Mutating a helical minibinder against a bacterial HPr domain

The starting design was a helical minibinder of 80 residues, and it could not be placed on its target with any confidence. That target was an HPr domain-containing protein from bacteria.

Target sequence: MVSLGNQDCVKSVIVANVYGLHARPAAEFVKLASKFESEILVRKDTLEVNGKSIMGVMMLAAERGSTIHIRARGTDAQQAVEALVRLVADGFGEAYS

Starting design: QSFRELIERRIDDDSPEMNRIIRSILEAYLHDLGVEEVSERTIRRLIRRVRRLYRREGDLEAVFEEVAREARRERDAAQQ

All structures and all changes in binding described here were predicted by computation, and none was confirmed by measurement. Each candidate carried one mutation and was compared with the running best, which at first was the starting design.

1. What p.Phe64Ile produced was weaker predicted binding. The mutation replaced an aromatic ring in the binder's fourth helix with a smaller, branched side chain. Neither version of the binder settled into a reliable position on the target, so there were no contacts from which to explain the decline. Phe64 was retained.

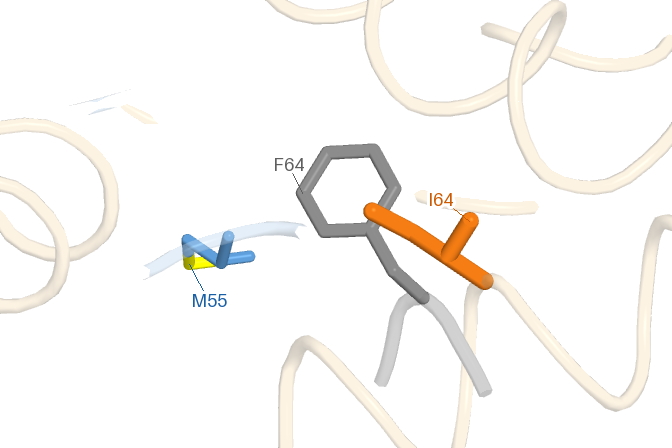
The p.Phe64Ile site near target Met55, with the old side chain in gray, the new one in orange and the target's residues in blue. Dashes in these pictures mark polar contacts in a single prediction; a bond that most other predictions lack is treated as absent in the text.

2. For p.Asp32Phe, the predicted affinity showed a large improvement over the running best. With aspartate at this position in the second helix, the binder had no dependable placement. With phenylalanine it docked, and the ring lay against Val30, Lys31 and Ile54 of the target. Valine, isoleucine and the hydrocarbon stem of a lysine make a largely nonpolar surface, which a ring can cover without the cost of stripping water from a carboxylate. That exchange probably gave the binder an anchor, and the candidate became the running best.

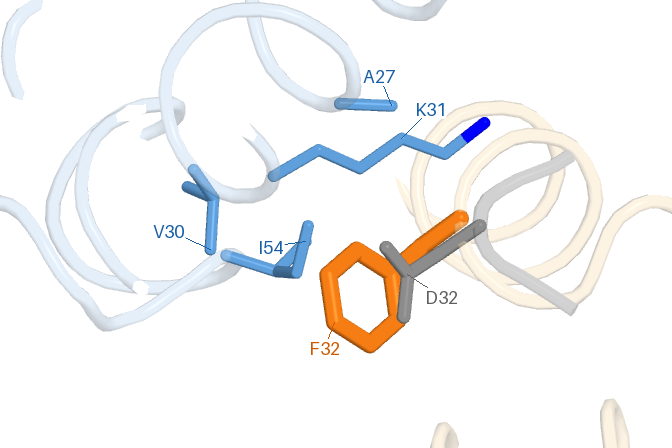
The p.Asp32Phe mutation with target Ala27, Val30, Lys31 and Ile54.

3. Consider p.Tyr29Leu, which was predicted to hurt binding. Tyr29, about a turn from Phe32 along the second helix, had rested on target Ile54, whereas leucine met Met55 and Met58. The rest of the interface shifted too. Binder Phe3, Ile25 and Glu65 gained contact with target Ala61, Met58 and Met55, respectively. Meanwhile, binder His31 lost its hold on target Ala23 and Arg24, along with a backbone hydrogen bond to target Lys31. The new contacts apparently did not repay those given up, and Tyr29 stayed.

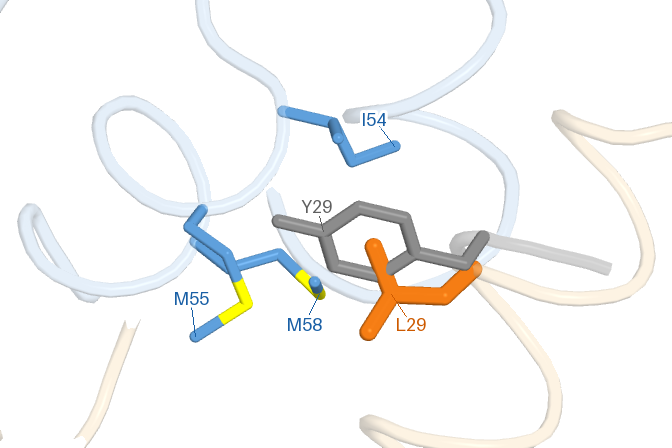
The p.Tyr29Leu mutation with target Ile54, Met55 and Met58.

4. What p.Tyr29Phe produced in the model was weaker binding. Phenylalanine kept the contact with target Ile54 and added one with Met55, so the contacts alone did not account for the result. Since the two side chains differ only by a hydroxyl group, the comparison suggested that the hydroxyl contributed something the bare ring could not. The mutation was discarded.

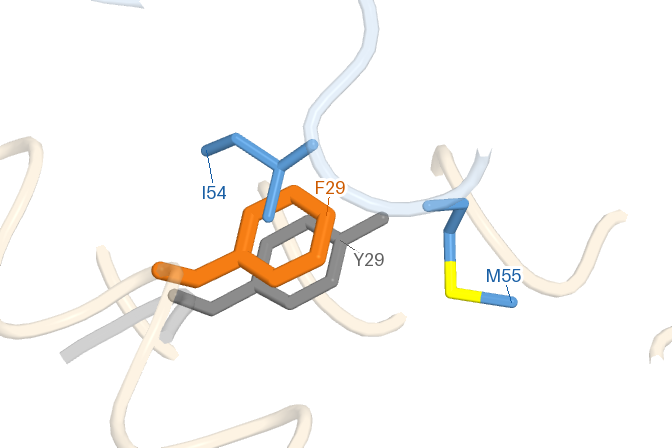
The p.Tyr29Phe mutation with target Ile54 and Met55.

5. The computed affinity of p.Phe64Trp showed a steep decline from the running best. In the docked binder, Phe64 leaned on target Met55 from the fourth helix. With tryptophan there, the complex no longer had a trustworthy arrangement. The larger double ring may have been hard to accommodate at the interface or among the binder's own helices. Since the smaller isoleucine had also fared worse, albeit before the binder docked, phenylalanine seemed the best fit of the three, and it was kept.

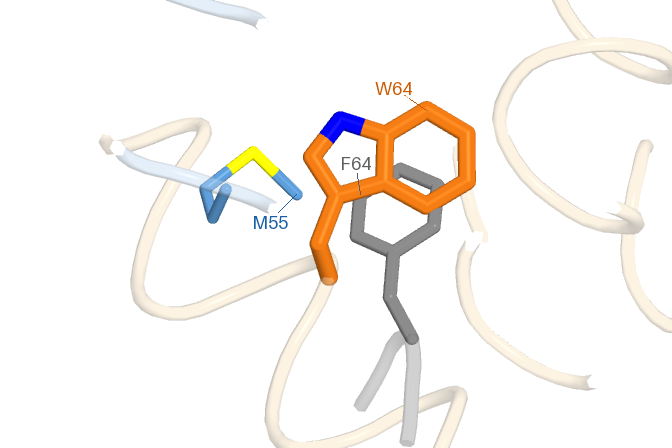
The p.Phe64Trp site near target Met55.

6. Next came p.Phe32Leu, which was predicted to hurt binding severely. Leucine reached the same target residues as the ring had: Val30, Lys31 and Ile54. Nearby, binder Ala28 moved from target Met58 to Ile54, and binder Ile25 picked up Met58. Binder His31 traded target Ala23 for Ala27 and lost its backbone hydrogen bond to target Lys31. Nonpolar character was evidently not sufficient at position 32, where a broad, flat ring probably covered the surface better and held the helix in place. Phe32 remained.

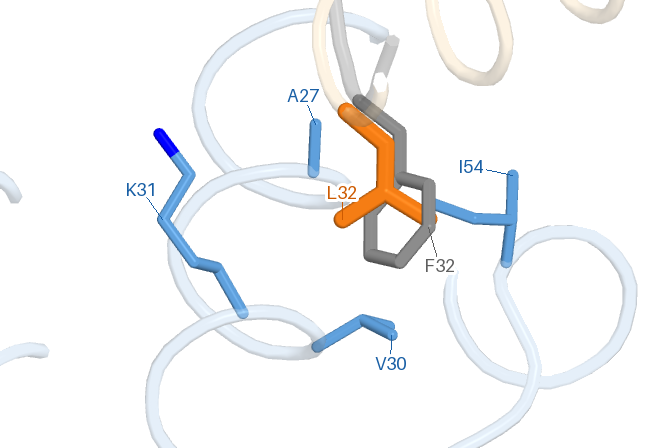
The p.Phe32Leu mutation with target Ala27, Val30, Lys31 and Ile54.

7. What p.His31Leu produced was tighter predicted binding. Like the histidine before it, this second-helix leucine lay against target Ala23 and Arg24, and the backbone hydrogen bond to target Lys31 persisted. With the partners unchanged, any explanation had to rest on chemistry. An alanine methyl group and the aliphatic part of an arginine plausibly suited leucine better than a polar imidazole ring. The candidate became the running best, now carrying both Leu31 and Phe32.

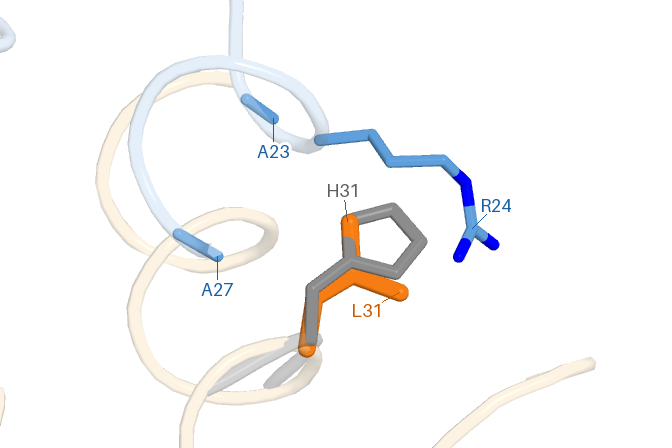
The p.His31Leu mutation with target Ala23, Arg24 and Ala27.

8. When p.Tyr29Phe was tried again, now alongside Leu31, the predicted affinity declined from the running best. In this background Tyr29 both touched target Ile54 and formed a hydrogen bond to the backbone of target Met55. Phenylalanine preserved the Ile54 contact but had no hydroxyl with which to make the bond. This offered a likely reason for the preference for tyrosine, although the bond had not appeared in the earlier comparison. Tyr29 was again retained.

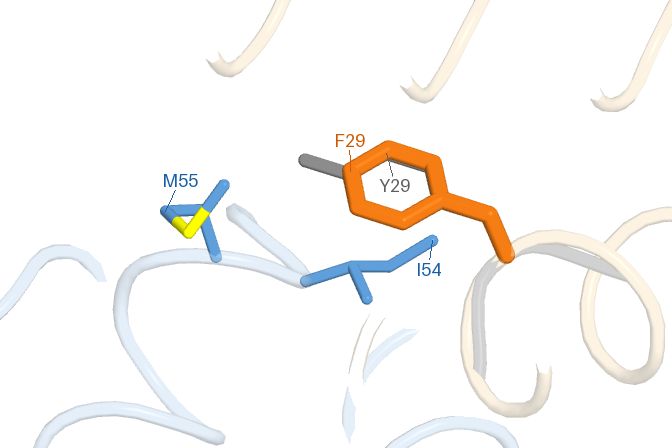
The p.Tyr29Phe mutation in the Leu31 background, with target Ile54 and Met55.

9. Take p.Ser24Ile, which was expected to hurt binding. Ser24, earlier in the binder's second helix, only grazed target Ala23 and Met58, and isoleucine came no closer to engaging them. The contacts therefore gave no clear reason for the decline. One possibility was that the mutation added nonpolar bulk at the rim of the interface without burying it. The running best was unchanged.

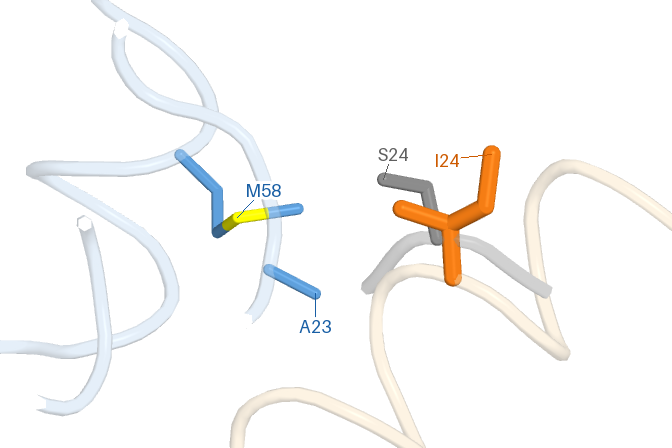
The p.Ser24Ile mutation with target Ala23 and Met58.

10. What p.Ser24Tyr produced, according to the prediction, was much weaker binding. Where serine had merely brushed the target, tyrosine was long enough to press against His22 and Met58. However, the backbone hydrogen bond between binder Leu31 and target Lys31 disappeared. The large ring may have nudged the second helix out of position, so that a local gain cost an interaction two turns away. Ser24 was kept.

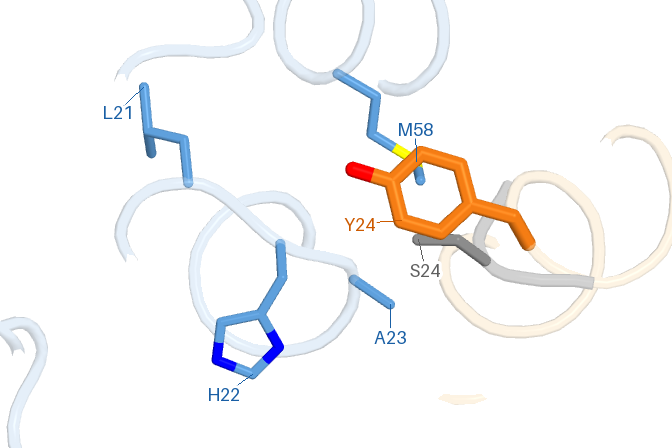
The p.Ser24Tyr mutation with target Leu21, His22, Ala23 and Met58.

11. For p.Phe32Tyr, the modelled affinity showed no appreciable departure from the running best. Tyrosine covered target Val30, Lys31 and Ile54 just as phenylalanine had, and its hydroxyl formed no new hydrogen bond. This supported the idea that the ring was the important feature at position 32. With no clear advantage to the mutation, Phe32 stayed.

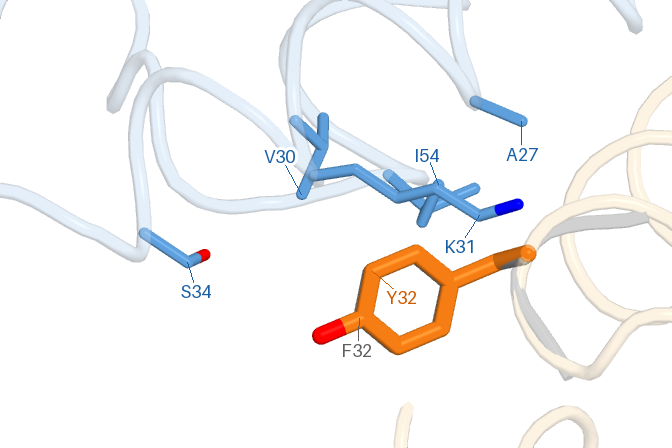
The p.Phe32Tyr mutation with target Ala27, Val30, Lys31, Ser34 and Ile54.

12. Consider p.Arg4Leu, which was predicted to leave binding about the same. Arg4, in the binder's first helix, had lain against target Met59, while leucine touched Met55 instead. One methionine contact thus replaced another, and the positive charge seemed dispensable. The mutation was not carried forward.

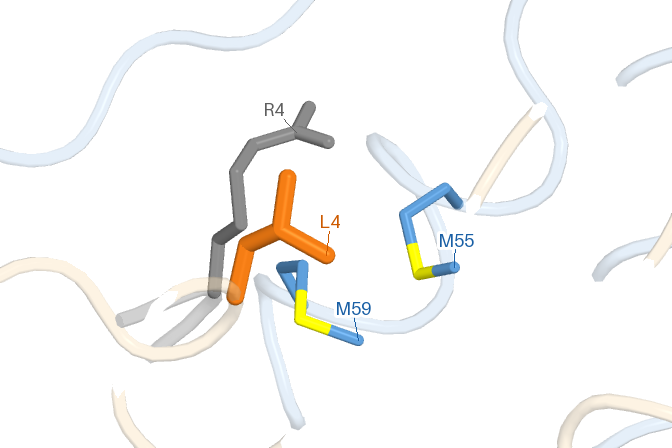
The p.Arg4Leu mutation with target Met55 and Met59.

13. What p.Phe32Met produced was far weaker computed binding. Methionine retained the contacts with target Val30, Lys31 and Ile54 and even reached Ala27. Yet a slender, flexible chain probably could not match the rigid face of a ring, and it would lose more freedom on binding. Both aliphatic replacements had now fared badly while tyrosine had held level, which pointed to a need for an aromatic side chain. Phe32 was retained.

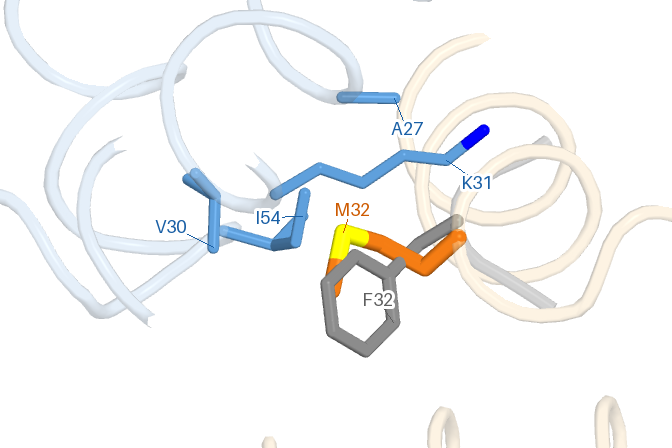
The p.Phe32Met mutation with target Ala27, Val30, Lys31 and Ile54.

14. The predicted affinity of p.Phe3Leu showed an improvement over the running best. Leucine maintained the contact that phenylalanine had made with target Met59, and binder Ile7, one turn along the first helix, now reached Met59 as well. The smaller side chain may have let this helix settle more snugly around the methionine. The candidate became the running best, with Leu3 joining Leu31 and Phe32.

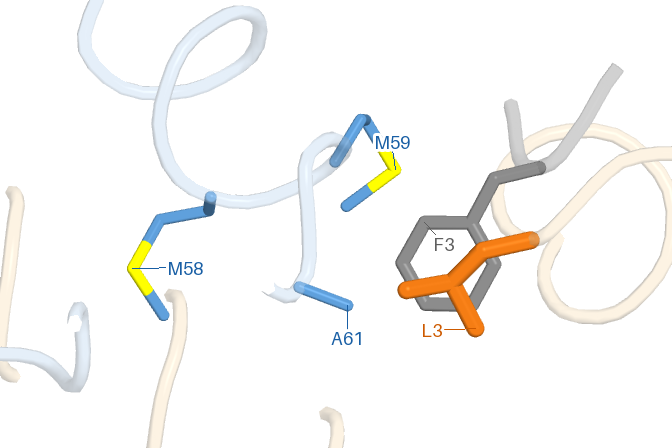
The p.Phe3Leu mutation with target Met58, Met59 and Ala61.

15. Take p.Arg4Pro, which was predicted to hurt binding. Proline touched both Met55 and Met59 of the target, where arginine had touched only Met59. However, binder Ile7 lost its contact with Met59, and binder Tyr29 no longer rested against Met55. Because leucine had been tolerated here in the earlier background, the missing charge was an unlikely cause. More probably, proline's constrained backbone altered the beginning of the first helix and the way it met the target. Arg4 stayed.

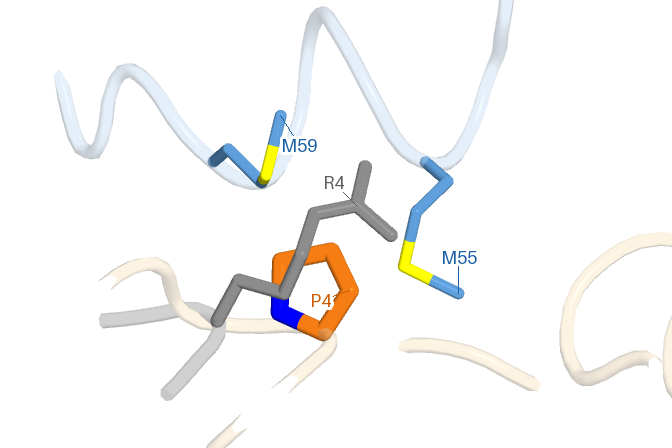
The p.Arg4Pro mutation with target Met55 and Met59.

16. What p.Ser24Leu produced was weaker predicted binding. Like serine, leucine made only glancing contact with target Ala23 and Met58, and binder Tyr29 lost its packing against target Met55. Isoleucine, tyrosine and leucine had all fared worse than serine despite their different shapes, suggesting that this position favored a small or polar side chain. The mutation was discarded.

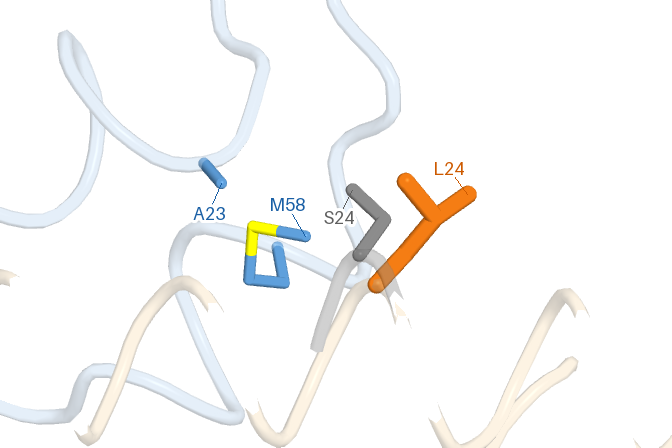
The p.Ser24Leu mutation with target Ala23 and Met58.

The best design overall was candidate 14, which combined p.Phe3Leu, p.His31Leu and p.Asp32Phe. Its predicted binding was far better than that of the starting design, and its interface was modelled with confidence.

Final design: QSLRELIERRIDDDSPEMNRIIRSILEAYLLFLGVEEVSERTIRRLIRRVRRLYRREGDLEAVFEEVAREARRERDAAQQ

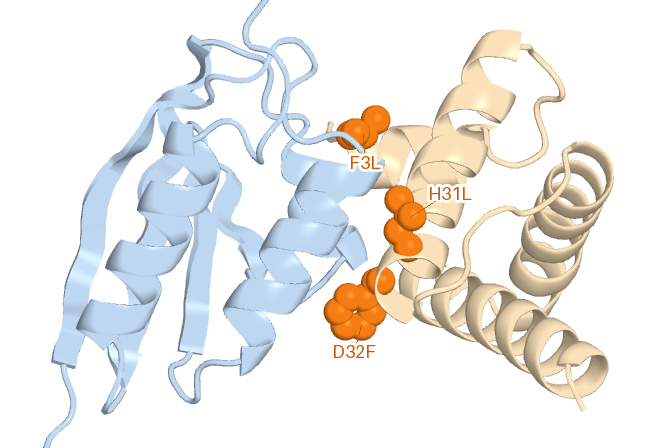
The whole final complex, with the target in pale blue, the binder in pale orange and the side chains that differ from the start as orange spheres.

The predictions favored a binder that covered a mostly nonpolar, helical face of the target, with its own second helix carrying much of the interface. Position 32 needed an aromatic ring, phenylalanine or tyrosine, over target Val30, Lys31 and Ile54. Position 31 did better with leucine than histidine against target Ala23 and Arg24, while keeping its backbone hydrogen bond to target Lys31. Position 29 favored tyrosine, whose ring met target Ile54 and Met55 and whose hydroxyl could bond to the Met55 backbone.

The target's methionines supported most of the remaining contacts. Met59 was met by binder Leu3, Arg4, Ile7 and Ile25, with leucine preferred to phenylalanine at position 3. Met55 was surrounded by binder Ile25, Tyr29, Leu60, Glu61 and Phe64, and Glu61 also formed a hydrogen bond to target Ser53. Binder Ala28 lay against target Ala23 and Met58. Positions 7, 25, 28, 60 and 61 were never varied, so their preferences remained unknown.

The predictions argued against aspartate or an aliphatic chain at position 32, removal of the hydroxyl at 29, bulky side chains at 24, proline at 4, and isoleucine or tryptophan at 64. Touching more of the target did not by itself improve predicted binding. The favored side chains were those that appeared to suit their own patch while leaving neighboring interactions intact.